Interviewer: The target is a YlxR domain-containing protein from Actinomycetota: MATPQRTCIGCRRRQPQSDLVRLVADHGRVRTARRGAPGRGAYLCADVACLEAADGRHAFARAFRGPVTLDASVREAVAQRDEDERR

The starting nanobody is: QLQLVESGGGLVQPGGSLRLSCEASGSISGIAFRAWYRQAPGKQRELVAWILRSGWIKYADSVKGRFTISRDNAKNTVYLQMNSLRPEDTAIYYCAAKHLGDYGITYHWGKGTPVTVSS

Co-folded model of the target and the binder:
């Protein structure tokens, strides 16, 4: 079976879901979620450039249909995976 | 075309201070983040500090409390203030940037500025 494709909200390119970080919102806070976790999800490349592009376009608020703030752990998780993949 | 030029490296005694600068020129509007990396002889290049366009900052644990990254957007320059220097900080320090363009993300490096901390 083909891996499901999702669009990164930062760079707007389609990627296999396995290559993306899944984000969910909980009481207005955006956090990372495991694949298969319940709730509305947004997807982001494991790349700080895509995270910053999404922020600059207000893409988190659009994806979660309201004002949201990123939990501090989101930037840490994306940065860690970005650094790991750069190696 | 994005160009990064580092300056400010040199020889310093343990406990001393240096300030590195990295000026960006060319296609700067697409820069998503700026960073300092370092590479000691025989070791892999390692992150020292990141500063994102949003202002979020990450430091390597080994430099927290001693190094400070900052920027001057009017000059398209990032700085690394290095205090309480140790011999273990000896390395070539590289400025880096990620640029998000029409063809995806590209990574850009300066040529590096050497820092030697020696008694």
């Amino acid at each position: 079976m083909a891996t499901p494709q999702r669009t990164c909200i930062g760079c707007r390119r389609r990627q296999p879901q396995s290559d993306l970080v899944r984000l969910v919102a909980d009481h207005g806070r955006v956090r990372t979620a495991r694949r298969g976790a319940p709730g509305r999800g947004a997807y982001l490349c494991a790349d700080v450039a895509c995270l910053e592009a999404a922020d600059g376009r207000h893409a988190f608020a659009r994806a979660f249909r309201g004002p949201v703030t990123l939990d501090a752990s989101v930037r840490e998780a994306v940065a860690q995976r970005d650094e790991d993949e750069r190696r | 075309q994005l160009q990064l030029v580092e300056s400010g490296g040199g020889l310093v005694q343990p406990g001393g201070s240096l300030r590195l600068s990295c000026e960006a020129s060319g296609s700067i509007s697409g820069i998503a983040f700026r960073a300092w990396y370092r590479q000691a002889p025989g070791k892999q290049r390692e992150l020292v500090a990141w500063i994102l366009r949003s202002g979020w900052i990450k430091y390597a644990d080994s430099v927290k409390g001693r190094f400070t990254i900052s920027r001057d957007n009017a000059k398209n320059t990032v700085y690394l203030q290095m205090n309480s220097l140790r011999p273990e900080d000896t390395a070539i320090y590289y400025c880096a940037a990620k640029h998000l363009g029409d063809y995806g993300i590209t990574y850009h490096w300066g040529k590096g500025t050497p820092v030697t901390v020696s008694s």

All structures and binding effects here are computed, not measured.

With residues numbered sequentially along each chain, is binding enhanced by the binder edits H99T and I105P?

Designer: Yes, predicted binding is enhanced, and this becomes the working design. In CDR3, Pro105 rests against target Asp47 and Ala49 as isoleucine did, while neither residue at 99 makes a lasting contact. Binder Leu100 gains contact with target Cys11, and binder Arg45 a backbone hydrogen bond to target Arg86. Proline may stiffen the loop, but neither edit can be credited alone.

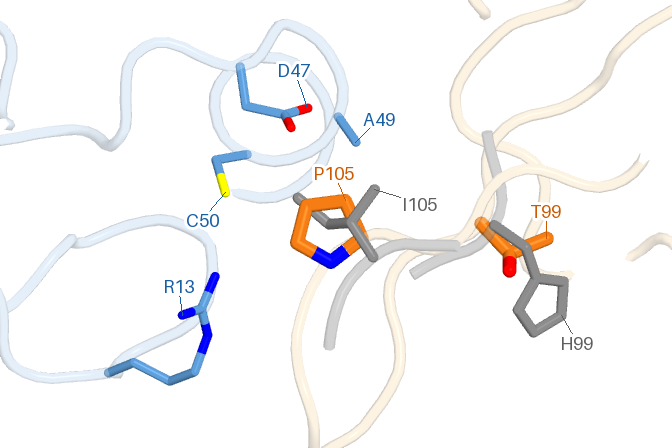
H99T and I105P with target Asp47, Ala49 and Cys50; old side chains are gray, new ones orange and target residues blue. Here and below, any dashes link polar atoms that lie close in one sampled model; the discussion ignores those that don't recur across predictions.

Interviewer: Do W56H and K58E weaken or strengthen binding?

Designer: They greatly weaken predicted binding, leaving no reliable pose. In CDR2, Trp56 lay against target Arg75, Glu76 and Ala79, and Lys58 grazed that same glutamate. Histidine offers less surface, and Glu58 may be repelled.

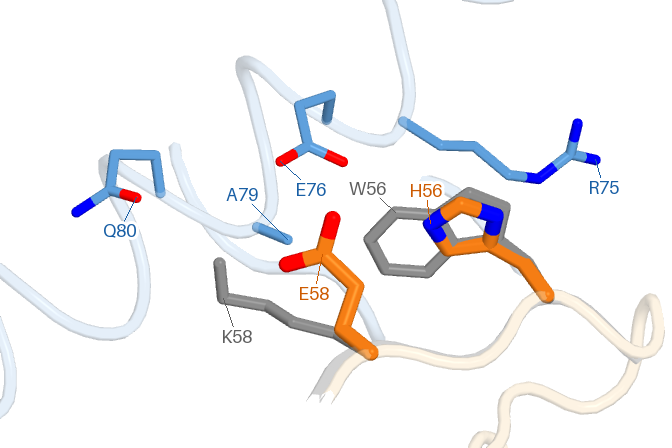
W56H and K58E, laid onto the earlier pose, with target Arg75, Glu76 and Ala79.

Interviewer: What happens to affinity with L52I and S54R?

Designer: Predicted affinity falls sharply, and the binder cannot be placed with confidence. In CDR2, Leu52 touched target Val48 and Glu52, and Ser54 hydrogen-bonded to the latter. Arginine may be too bulky despite its favorable charge, or isoleucine's branching may fit poorly.

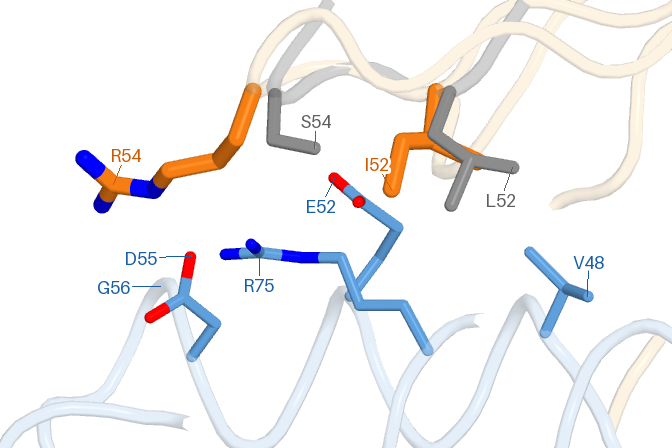
L52I and S54R with target Val48, Glu52 and Arg75.

Interviewer: Would a candidate with W56L and L100I bind more weakly than the working design, or more strongly?

Designer: More weakly, the predictions suggest, with no dependable pose. Leucine probably covers less of the target helix than Trp56, while isoleucine may disturb the fit of CDR3's Leu100 against target Cys11, Ala49 and Cys50.

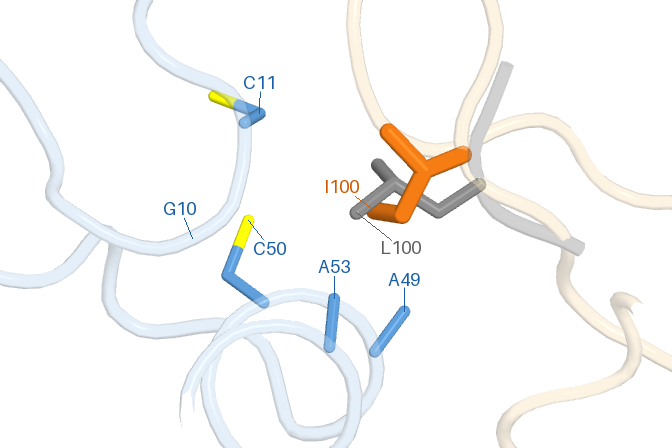
L100I with target Cys11, Ala49 and Cys50.

Interviewer: How does K98E alter the interaction?

Designer: The predicted interaction is greatly diminished, and its geometry becomes uncertain. Lys98 in CDR3 formed salt bridges with target Asp47 and Asp82, so reversing its charge probably turns attraction into repulsion.

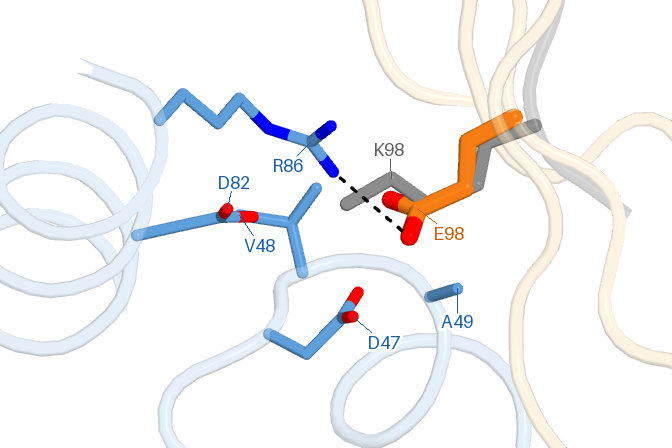
K98E with target Asp47, Ala49 and Asp82.

Interviewer: Is binding enhanced by Y107R?

Designer: Yes, predicted binding is greatly enhanced, and the edit is carried forward. Tyr107 in CDR3 only brushed target Arg86, whereas arginine lies against it and forms salt bridges with target Asp82 and Glu83. Those attractions apparently outweigh the neighboring positive charge. The loop's contacts also rearrange, with binder Pro105 leaving target Asp47 and Ala49.

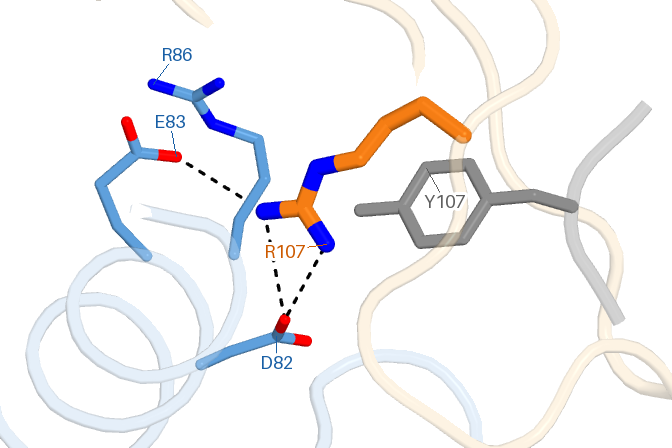
Y107R with target Asp82, Glu83 and Arg86.

Interviewer: Does P105L weaken or strengthen binding?

Designer: It weakens modelled binding severely. Pro105 only skimmed target Glu85 and Arg86, and leucine settles against target Ala49 and Cys50. But the pose shifts, and the binder's framework Tyr37 loses its hydrogen bond to target Glu83. The local gain seems to cost the wider fit.

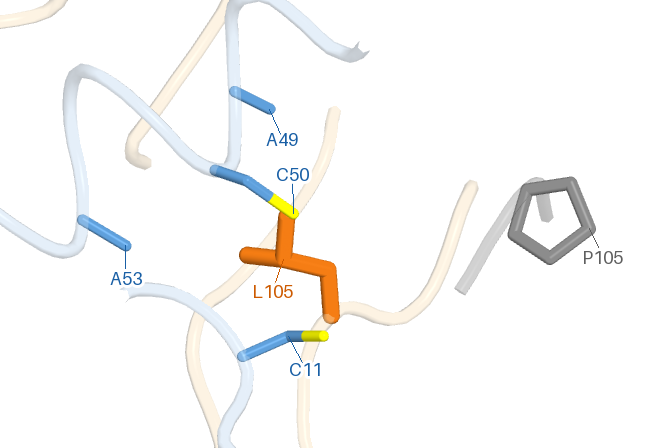
P105L, with the old binder laid onto the new pose, beside target Ala49 and Cys50.

Interviewer: What happens to affinity when A32Y and W56L are introduced?

Designer: Computed affinity falls steeply, and no convincing pose emerges. Ala32 in CDR1 sat against target Ala49 and Glu52, where tyrosine may be crowded. Trp56, which touched target Arg75, is also gone, so either edit could be responsible.

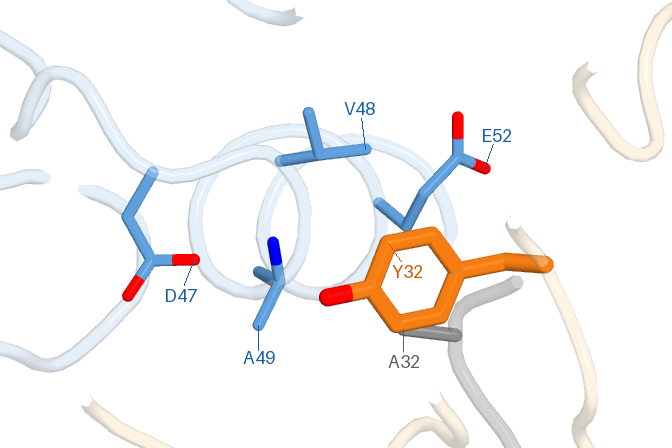
A32Y with target Ala49 and Glu52.

Interviewer: Would A32F with R107E make binding weaker or stronger?

Designer: Weaker, by prediction. Phe32 keeps alanine's contacts and adds target Ala53, so a ring can fit there. Glu107 pairs with target Arg86 but gives up the bridges to target Asp82 and Glu83, and binder Tyr37 loses its hydrogen bond. That looks like a poor trade, though the edits are not separated.

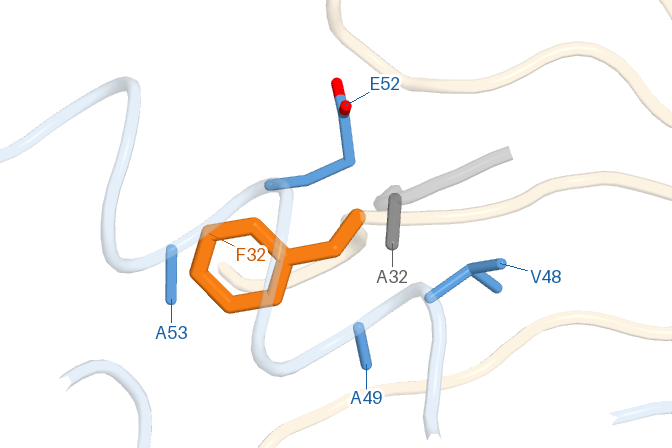
A32F with target Ala49, Glu52 and Ala53.

Interviewer: Tell me how K58Y and G104Y alter the interaction.

Designer: It is greatly diminished in the predictions, with no trustworthy pose. Lys58 had only glancing contact with target Glu76 and Gln80, while Gly104 in CDR3 made a backbone hydrogen bond to target Asp47. That bond may need glycine's flexibility, although either new ring could interfere.

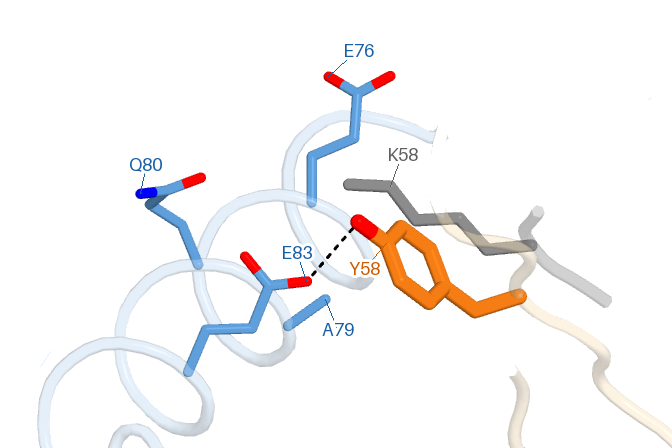
K58Y with target Glu76, Ala79 and Gln80.

Interviewer: Is binding enhanced by G104L with R107K?

Designer: No, expected binding is much diminished, and the pose is unresolved. Replacing Gly104 again may disrupt its bond to target Asp47. Lysine keeps the charge at 107 but lacks arginine's broad tip, which may help span target Asp82 and Glu83.

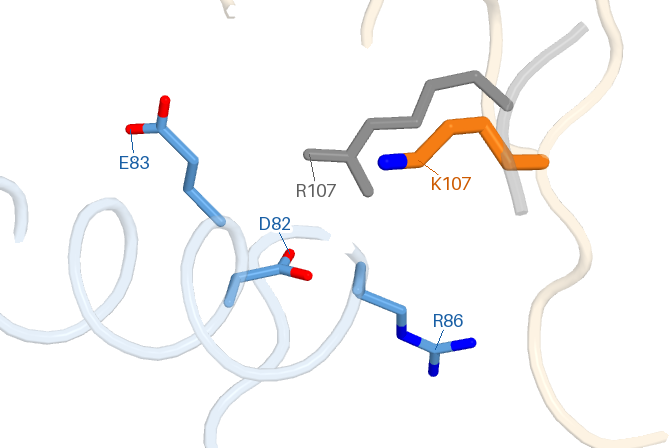
R107K with target Asp82, Glu83 and Arg86.

Interviewer: Does K98R weaken or strengthen binding?

Designer: It weakens predicted binding sharply. Lys98 bridged target Asp47 and Asp82 and touched target Ala49, but arginine keeps only the Asp47 bridge. Binder Tyr37 also loses target Glu83. This site seems to need lysine's shape as well as its charge.

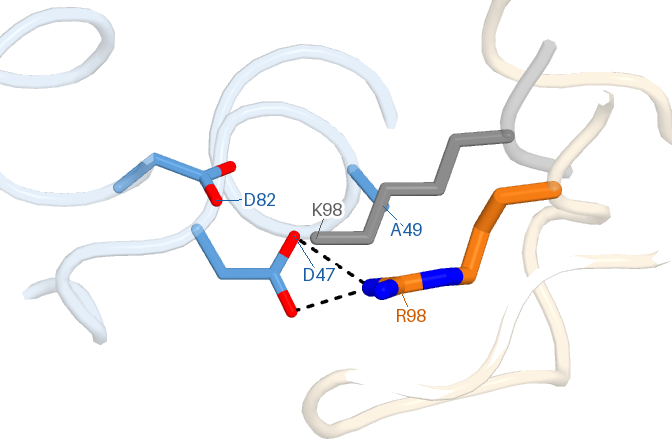
K98R with target Asp47, Ala49 and Asp82.

Interviewer: What happens to affinity with F33M and R53S?

Designer: Predicted affinity rises, and both edits join the working design. Met33 in CDR1 touches target Val48 as phenylalanine did. Ser53 in CDR2 keeps arginine's backbone hydrogen bond to target Glu52 and adds one through its hydroxyl. That bond is a plausible contributor, but methionine may matter too.

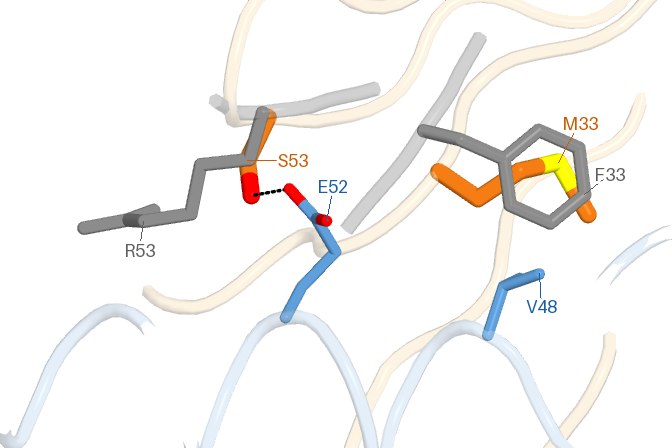
F33M and R53S with target Val48 and Glu52.

Interviewer: Would the candidate with W50Y and W56Q bind more weakly or more strongly?

Designer: It is expected to bind far more weakly. In CDR2, Trp50 covered target Val48, Ala79, Asp82 and Glu83, of which tyrosine keeps only Ala79. Trp56 covered target Arg75, Glu76 and Ala79, of which glutamine keeps only Arg75. The smaller side chains apparently cannot span this helical surface.

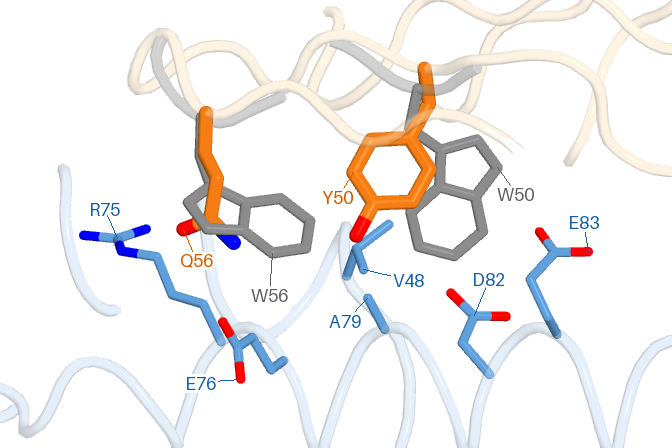
W50Y and W56Q with target Val48, Arg75, Ala79 and Asp82.

Interviewer: How does L52Y alter the interaction?

Designer: The modelled interaction is greatly diminished. Tyrosine touches target Val48 and Glu52 just as leucine did, so those contacts do not explain it. Binder Trp56 loses target Ala79, hinting that the ring crowds its neighbor.

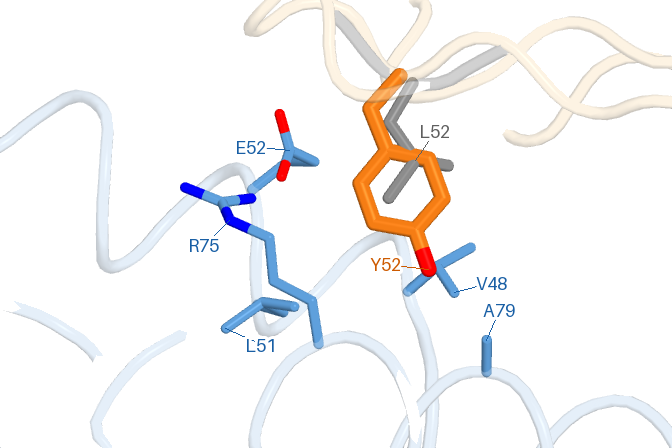
L52Y with target Val48, Glu52 and Ala79.

Interviewer: Is binding enhanced by L100E with P105L?

Designer: No, predicted binding is much diminished. Binder residue 100 moves from target Cys11 to Ala53, while Leu105 keeps target Ala49 and Cys50 but loses target Asp47, which proline had regained. Binder Arg45 also loses its backbone bond to target Arg86. P105L was already unfavorable alone, so glutamate's share is unclear.

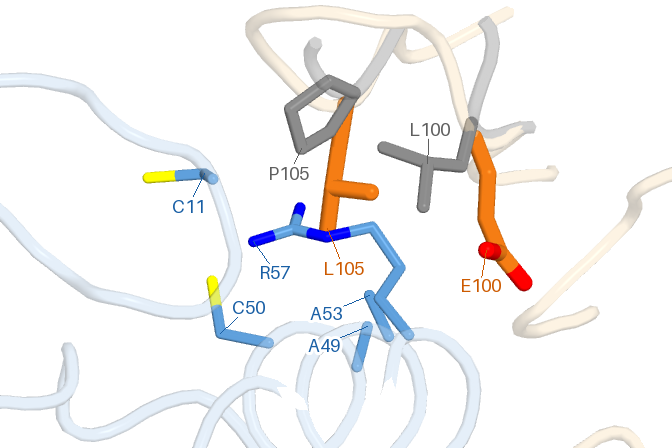
L100E and P105L, with the old binder laid onto the new pose, beside target Cys11, Ala49 and Ala53.

Interviewer: Do M33Q and L100Y weaken or strengthen binding?

Designer: They weaken computed binding. Gln33 still touches target Val48, though a polar amide may suit valine less well than methionine does. Tyr100 trades leucine's contact with target Cys11 for target Glu52 and Ala53. Either change could account for the decline.

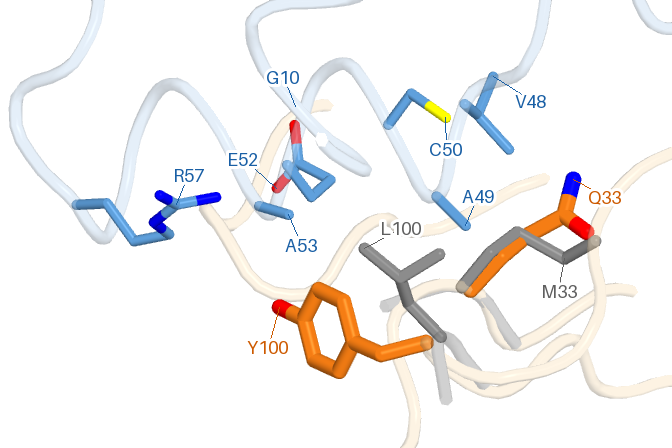
M33Q and L100Y with target Val48, Glu52 and Ala53.

Interviewer: Which design is best overall?

Designer: The one carrying F33M, R53S, H99T, I105P and Y107R. It is predicted to bind far better than the start, with a confidently modelled interface: QLQLVESGGGLVQPGGSLRLSCEASGSISGIAMRAWYRQAPGKQRELVAWILSSGWIKYADSVKGRFTISRDNAKNTVYLQMNSLRPEDTAIYYCAAKTLGDYGPTRHWGKGTPVTVSS

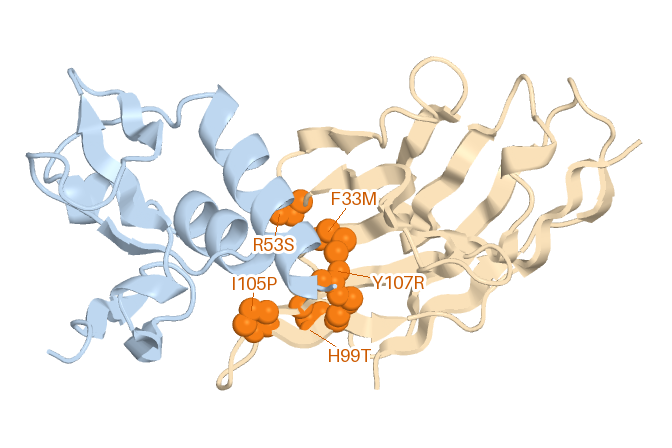
The final complex, with the target pale blue, the binder pale orange and side chains that differ from the start as orange spheres.

Interviewer: What does this target want from a binder?

Designer: The predictions favor well-placed positive charges against its acidic surface: lysine at binder position 98 between target Asp47 and Asp82, and arginine at 107 beside target Asp82. They favor broad tryptophans at 50 and 56 across the target helices, and Leu52 and Met33 against target Val48. Small serines at 53 and 54 supply hydrogen bonds to target Glu52, as framework Tyr37 does to target Glu83. In CDR3, they favor keeping Pro105, and probably Leu100 and Gly104.

They disfavor glutamate or even arginine at 98, tyrosine at 52 and leucine at 105. Smaller replacements for the tryptophans, acids at 58, 100 or 107, and bulk at 54 or 104 also look best avoided, though that evidence comes only from paired edits.